# Redesigning a nanobody against a bacterial NADP oxidoreductase

The target was a bacterial NADP oxidoreductase: MVIDPSNPIGPDGHGGYTNTLPADRSAASVLAALLPAGAHFVKAFGTLGAEALGSAANRPSGRAVLFYATDDDDAAETVERLIIASGFDPVEAGGIDAAGRLELMRGDLHQNGGLGGKLLNADEARAAL

The starting nanobody, numbered sequentially along its chain, was: QVQLQESGGGLVQAGGSLRLSCAASGRISSRYAMGWFRKAPGKEREFVAAIRLLVDEIYYADSVKGRFAFSRDNAKNTVYLQMNSLKPEDTAVYYCVANLYQYLIGTARDDEGYWGQGTQVTVSS

Predicted complex (target, then binder):
């Protein structure tokens, strides 16, 4: 199984970041297309900043959500187990077609993208889908 | 396609006990939760208890913690709700439900899952 946590961003040359892919493509879709037929692929673990992954695990106010995306039911089962073990609640955002929602710069389900730095609980995440 | 069949409802005096059963007609995906919601007249449907099948984690509503006990029999595709120390406030139709965990533990507004027909529990004072 291949887990893609990546974001299609790079330095802009001025101390900031810019997208490295066209708006109609995601890192997940590009990477999935490079894999052999029958490979198990999931977009996961890239929707939270590194600080939130370290500090918000098993949050006492209620587990924060980690979104994932896949077309593969076996990958979904495995990644959900990993997300739960990491101290978060998994929420499936959809297939690989939805993976752009999970990626910087402007993915609407990325913590530091469309979520404006927020961590979601399960109800908020369901509402955002 | 899975059907859920509840049993074990009835009339009981306050302080009494009942055991609800829910049998599934086929295998339920490990990504699902199975559990119970209840609907009393004039109230919205209320989460009671569920098990997350992937990790065998059990969740209870605060109103039933310590009084209700959830259990599962994998061989029979059956879950149970042991209801002790029953109160008149527990009077409701109890529904067995199975859905993806993300839709079950949140608000119970998703109709994509499997729902039983419901079993009446009536607790007399």
């Amino acid at each position: 199984m291949v887990i893609d946590p990546s974001n299609p961003i790079g330095p802009d040359g001025h101390g900031g970041y810019t997208n490295t892919l066209p708006a109609d493509r995601s890192a997940a879709s590009v990477l999935a297309a490079l894999l052999p037929a029958g490979a198990h692929f999931v977009k996961a673990f890239g929707t939270l900043g590194a600080e939130a992954l370290g500090s918000a695990a098993n949050r006492p106010s209620g587990r924060a959500v980690l979104f994932y995306a896949t077309d593969d039911d076996d990958a979904a089962e495995t990644v959900e187990r990993l997300i739960i073990a990491s101290g978060f609640d998994p929420v499936e955002a959809g297939g690989i077609d939805a993976a752009g929602r999970l990626e910087l710069m402007r993915g609407d389900l990325h913590q530091n993208g469309g979520l404006g730095g927020k961590l979601l609980n399960a109800d908020e995440a369901r509402a955002a889908l | 396609q899975v059907q859920l069949q509840e049993s074990g409802g009835g009339l009981v005096q306050a302080g009494g006990s009942l055991r609800l059963s829910c049998a599934a007609s086929g295998r339920i995906s490990s990504r699902y939760a199975m559990g119970w919601f209840r609907k009393a007249p004039g109230k919205e449907r209320e989460f009671v208890a569920a098990i997350r099948l992937l990790v065998d984690e059990i969740y209870y509503a605060d109103s039933v913690k310590g009084r209700f006990a959830f259990s599962r029999d994998n061989a029979k595709n059956t879950v149970y709700l042991q209801m002790n120390s029953l109160k008149p406030e527990d009077t409701a139709v109890y529904y067995c439900v199975a859905n993806l965990y993300q839709y079950l533990i949140g608000t119970a507004r998703d109709d994509e899952g499997y729902w039983g027909q419901g079993t009446q529990v009536t607790v007399s004072s």

Every structure and binding effect here came from a computer model's assessment of the interface, and none was measured.

Trial 1. Swapping the nanobody's tyrosine 59 to tryptophan in CDR2 and glutamine 102 to leucine in CDR3 made predicted binding stronger. Position 59 had no lasting contact with the target in either form. Gln102 had rested against the target's Val91 and Glu92 and hydrogen-bonded to the Glu92 backbone, whereas Leu102 lay against Val91, Ala122 and Arg126. Nonpolar packing may have helped, but neither swap was tested alone. Both were carried forward.

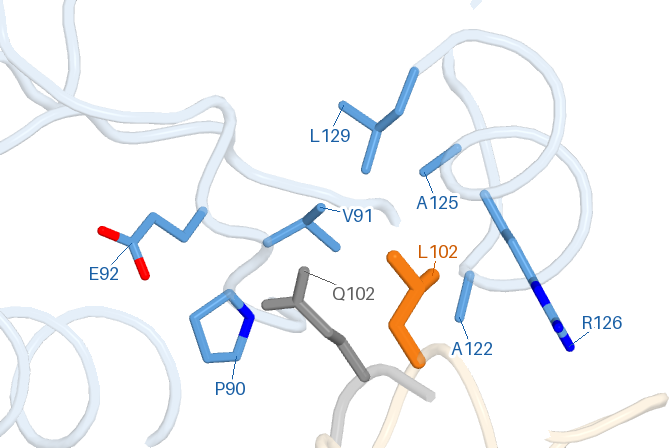
Glutamine 102 to leucine near the target's Val91, Glu92, Ala122 and Arg126, with the old side chain gray, the new one orange and target residues blue. The close-ups each come from a single predicted structure, whose polar contacts are dashed; only those that persist from model to model count as bonds in the text.

Trial 2. With arginine 31 to asparagine in CDR1 and threonine 107 to glutamate in CDR3, computed binding went down sharply. Arg31 had formed salt bridges with the target's Glu80 and Glu92, hydrogen-bonded to Tyr68 and touched Ala76. Thr107 had made a backbone hydrogen bond with the target's Arg126. The variant could not be placed reliably. Short, neutral asparagine probably suited the acidic patch poorly, though the added glutamate may also have hurt.

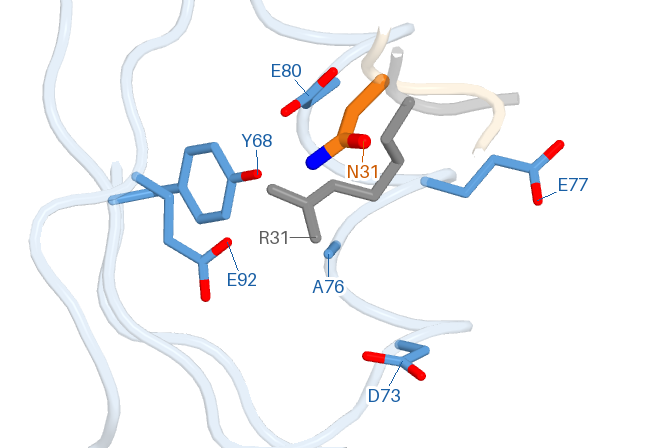
Arginine 31 to asparagine beside the target's Tyr68, Glu80 and Glu92.

Trial 3. The single swap of arginine 31 to tyrosine was expected to reduce affinity greatly. No dependable binding orientation emerged. Tyrosine can pack and donate a hydrogen bond, but it cannot replace salt bridges to the target's Glu80 and Glu92, which suggested that arginine's charge and flexible reach mattered more than bulk.

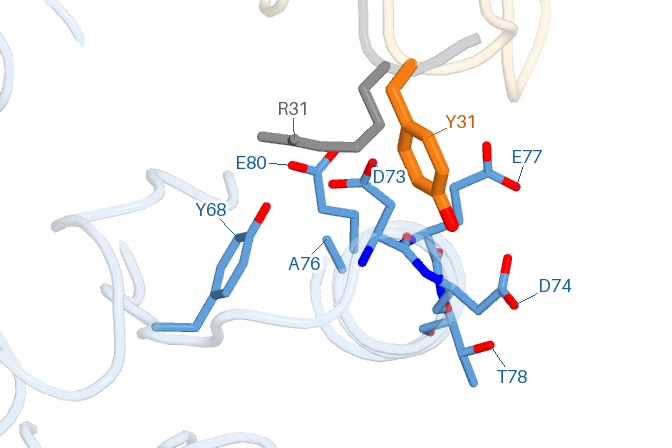
Arginine 31 to tyrosine, overlaid on the earlier design's pose, with the target's Tyr68, Asp73, Glu77 and Glu80.

Trial 4. Leucine 54 to arginine in CDR2 was paired with glycine 106 to serine in CDR3, and the modelled interface deteriorated severely. Leu54 had nestled against Glu77, Glu80 and Arg81 on a target helix, with a backbone hydrogen bond to Arg81. Gly106 had only grazed the target's Arg126. The new contacts were uncertain. Arginine may have crowded the helix or repelled its Arg81, or serine may have strained the loop.

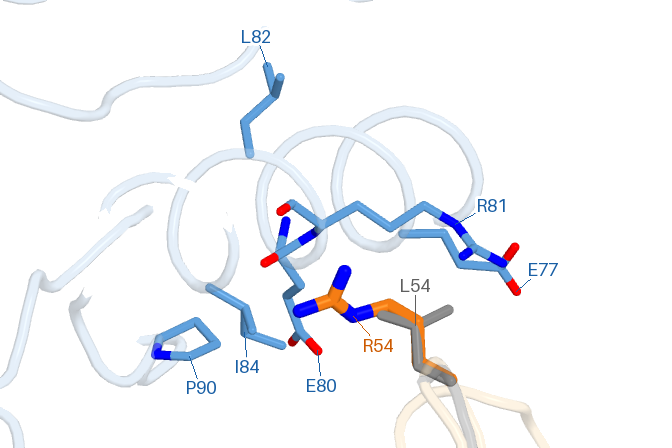
Leucine 54 to arginine, overlaid on the earlier design's pose, with the target's Glu77, Glu80 and Arg81.

Trial 5. After a swap of arginine 52 to histidine in CDR2, the nanobody was predicted to bind far more weakly. Arg52 had leaned on the target's Ile84 and formed a salt bridge with Asp89, although it sat near the like-charged Arg63. Histidine perhaps gave up that bridge without reaching a replacement partner, but the complex was too uncertain to confirm this.

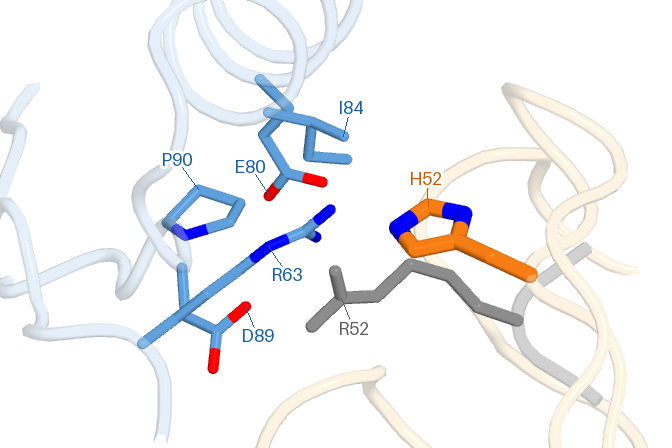
Arginine 52 to histidine among the target's Arg63, Ile84 and Asp89.

Trial 6. After a swap of arginine 52 to tyrosine, the nanobody was predicted to bind far more tightly. Tyr52 hydrogen-bonded to the target's Glu80 and settled against Ile84 and Pro90. The nanobody's Tyr101 also gained a hydrogen bond to the target's Arg63 and packing against Ile84 and Pro90. Histidine should likewise have eased repulsion from Arg63, so the benefit probably depended on tyrosine's larger ring and its hydroxyl. Tyr52 joined the best design so far.

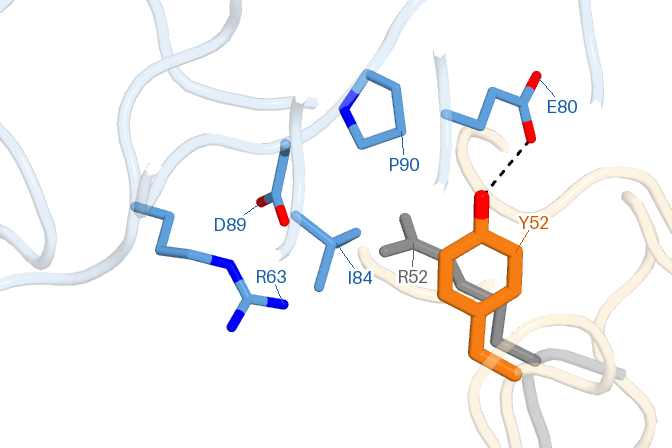
Arginine 52 to tyrosine among the target's Arg63, Glu80, Ile84 and Pro90.

Trial 7. Changing tyrosine 101 to histidine in CDR3 left predicted binding much weaker. Tyr101 had hydrogen-bonded to the target's Arg63 and Asp89 while lying against Ile84, Asp89 and Pro90. The variant had no trustworthy placement, and its smaller ring plausibly could not span both the nonpolar surface and the charged partners.

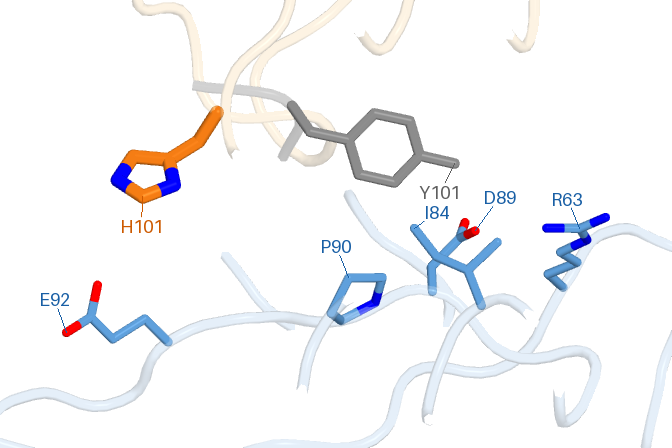
Tyrosine 101 to histidine near the target's Arg63, Ile84, Asp89 and Pro90.

Trial 8. The CDR3 swaps tyrosine 101 to leucine and tyrosine 103 to serine sent computed binding steeply down. Leucine had no hydroxyl to offer the target's Arg63 and Asp89, and serine lacked the ring that Tyr103 had laid against the target's Arg126. Either loss could have been responsible, and the new arrangement remained unresolved.

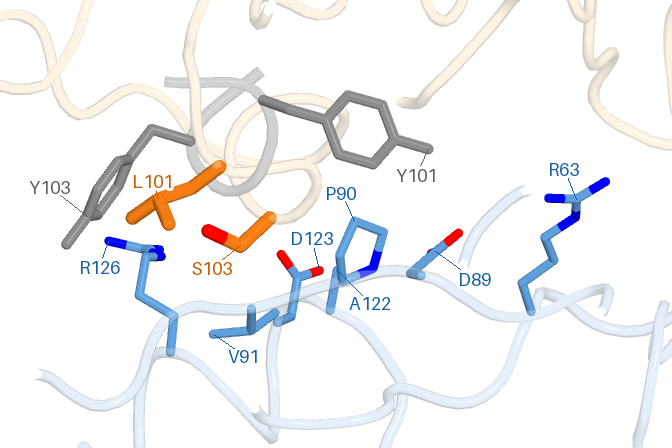
Tyrosine 101 to leucine and tyrosine 103 to serine, with the target's Arg63, Asp89 and Arg126.

Trial 9. Swapping asparagine 99 to alanine in CDR3 left predicted binding essentially unchanged. Neither residue touched the target consistently, so trimming the amide apparently cost little. Asn99 was retained.

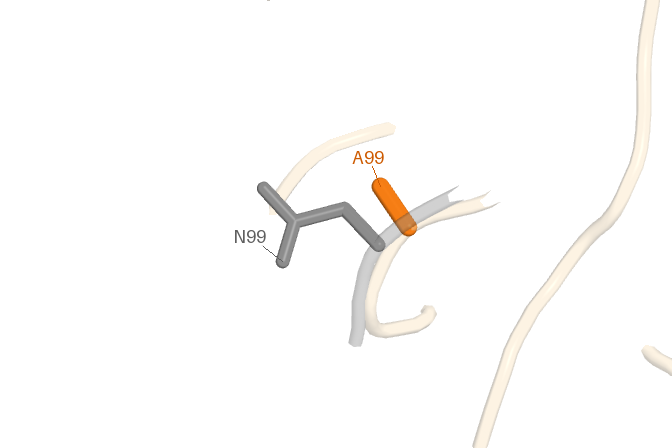
Asparagine 99 to alanine, with no target residue close enough to be drawn.

Trial 10. Leucine 54 to alanine, together with leucine 102 to valine, was expected to reduce affinity substantially. Leu54 had covered the target's Glu77, Glu80 and Arg81, and Leu102 had reached the target's Val91, Ala122 and Arg126. Both replacements were nonpolar but shorter, so they may have left gaps. With no credible bound structure and no separate tests, their effects could not be distinguished.

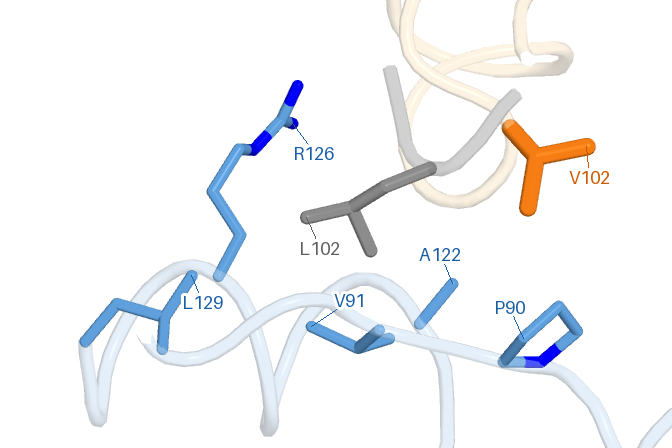
Leucine 102 to valine, overlaid on the earlier design's pose, with the target's Val91, Ala122 and Arg126.

Trial 11. When tyrosine 101 to tryptophan accompanied tyrosine 103 to phenylalanine, the modelled interface deteriorated greatly. The nanobody's position became uncertain. Phenylalanine kept a ring that could in principle still meet the target's Arg126, while tryptophan added bulk and lacked the hydroxyl suited to the target's Arg63 and Asp89. Given trial 7, position 101 seemed the likelier cause, though this pair did not isolate it.

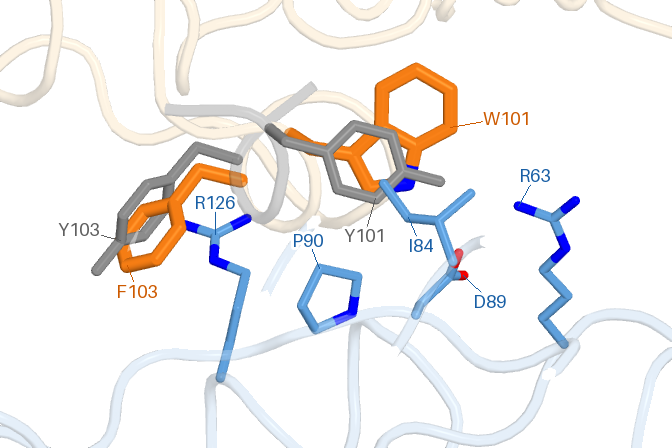
Tyrosine 101 to tryptophan and tyrosine 103 to phenylalanine, with the target's Arg63, Asp89 and Arg126.

Trial 12. With glutamate 57 to arginine in CDR2, the design was predicted to bind much more weakly. Glu57 had formed a salt bridge with the target's Arg63, and Arg57 put a positive charge there instead. The nanobody's Tyr101 also lost its hydrogen bond to that residue. Reversing the charge thus appeared both to introduce repulsion and to disturb a neighbouring contact.

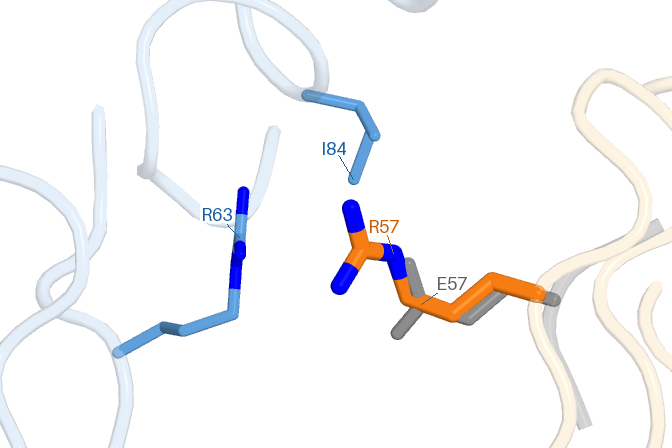
Glutamate 57 to arginine beside the target's Arg63 and Ile84.

Trial 13. Leucine 102 to glutamine, restoring the starting residue, came with threonine 107 to serine, and computed binding went up. Gln102 still touched the target's Val91 but traded leucine's packing against Ala122 and Arg126 for a hydrogen bond to the Glu92 backbone and a backbone hydrogen bond with Arg126. Ser107 kept threonine's hydrogen bonds to the target's Asp123 but lost the one to Arg126. Elsewhere, the nanobody's Arg31 gained a salt bridge to the target's Asp73. The target's Arg126 acquired a backbone hydrogen bond with the nanobody's Ile105, while losing its packing with Tyr103 and its salt bridge with Glu112. Because the opposite swap at position 102 had accompanied a gain in trial 1, the benefit may have reflected this wider rearrangement. Both swaps were kept.

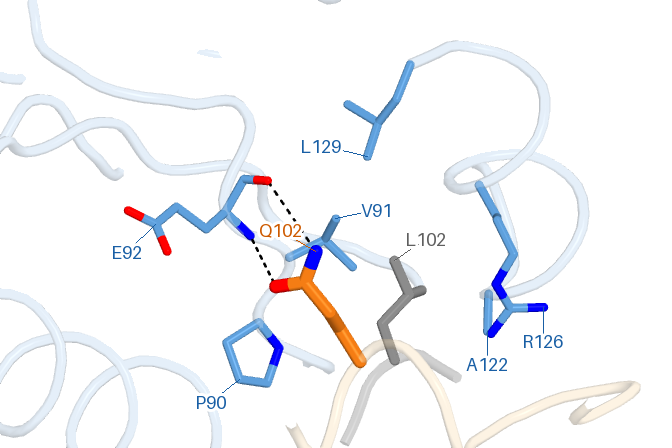
Leucine 102 to glutamine near the target's Val91, Glu92, Ala122 and Arg126.

Trial 14. Changing glutamate 112 to aspartate in CDR3 made no appreciable difference to computed binding. Glu112 no longer had a steady target partner in the best design so far, and the shorter Asp112 found none either. The swap was not adopted.

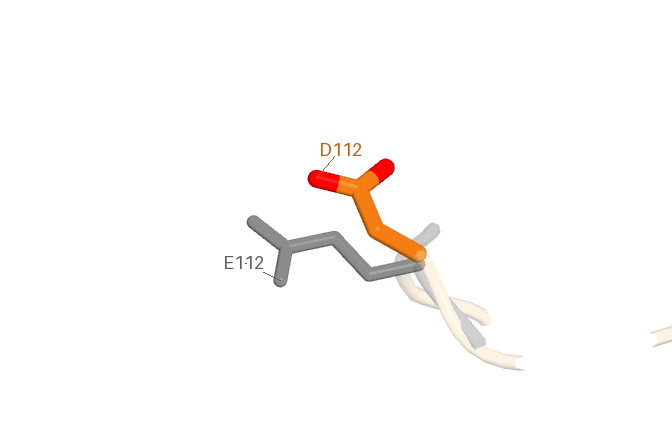
Glutamate 112 to aspartate, with no target residue near enough to be shown.

Trial 15. Combining arginine 31 to lysine with tyrosine 52 to phenylalanine made predicted binding far weaker. Arg31 had engaged the target's Asp73, Glu80, Glu92 and Tyr68, and Tyr52 had hydrogen-bonded to that same Glu80. No convincing complex was obtained. Lysine kept the charge but lacked arginine's broad hydrogen-bonding group, and phenylalanine kept the ring but lacked the hydroxyl. Either omission may have been costly.

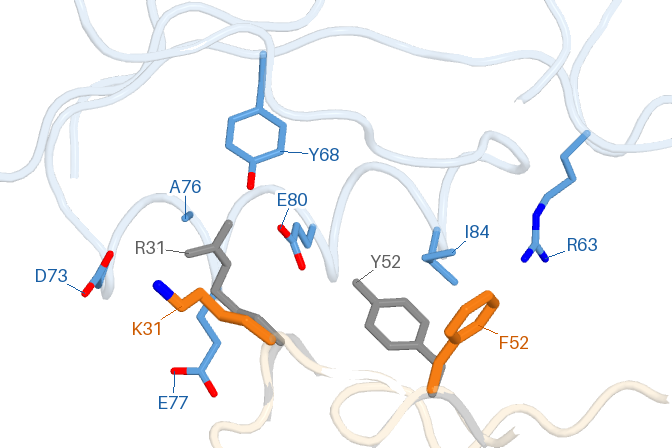
Arginine 31 to lysine and tyrosine 52 to phenylalanine, overlaid on the earlier design's pose, with the target's Tyr68, Asp73, Glu80 and Ile84.

The best design overall came from trial 13: QVQLQESGGGLVQAGGSLRLSCAASGRISSRYAMGWFRKAPGKEREFVAAIYLLVDEIWYADSVKGRFAFSRDNAKNTVYLQMNSLKPEDTAVYYCVANLYQYLIGSARDDEGYWGQGTQVTVSS

It differed from the start by arginine 52 to tyrosine, tyrosine 59 to tryptophan and threonine 107 to serine. It was predicted to bind far more tightly than the starting nanobody, with moderate confidence in the modelled interface.

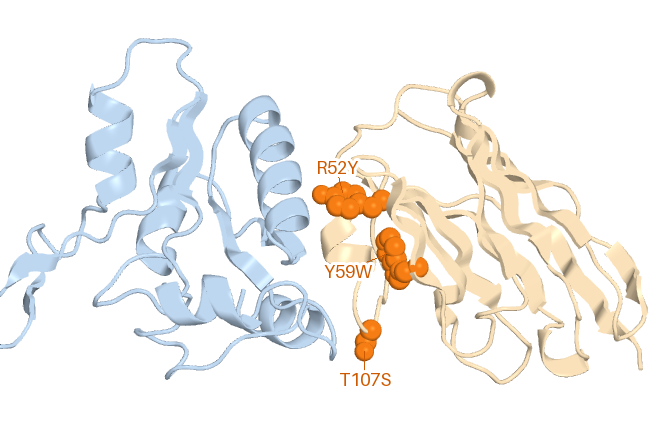
The whole final complex, with the target pale blue, the nanobody pale orange and the side chains that differ from the start as orange spheres.

Against this target, the predictions favored arginine at nanobody position 31, facing the target's acidic Asp73, Glu80 and Glu92, and glutamate at 57, opposite the target's Arg63. They favored tyrosines at 52 and 101, whose rings met the target's Ile84 region while their hydroxyls could reach charged neighbours. Evidence from paired swaps was less direct, but supported leucine at 54 against the target helix, glutamine or leucine at 102 beside the target's Val91, and a small hydroxyl side chain at 107 near the target's Asp123. Positions 99 and 112 tolerated the swaps tried. The predictions argued against reversing the charge at 57, shortening the packing side chains at 54 and 102 together, or replacing Arg31, Tyr52 or Tyr101, even with combinations of chemically similar residues.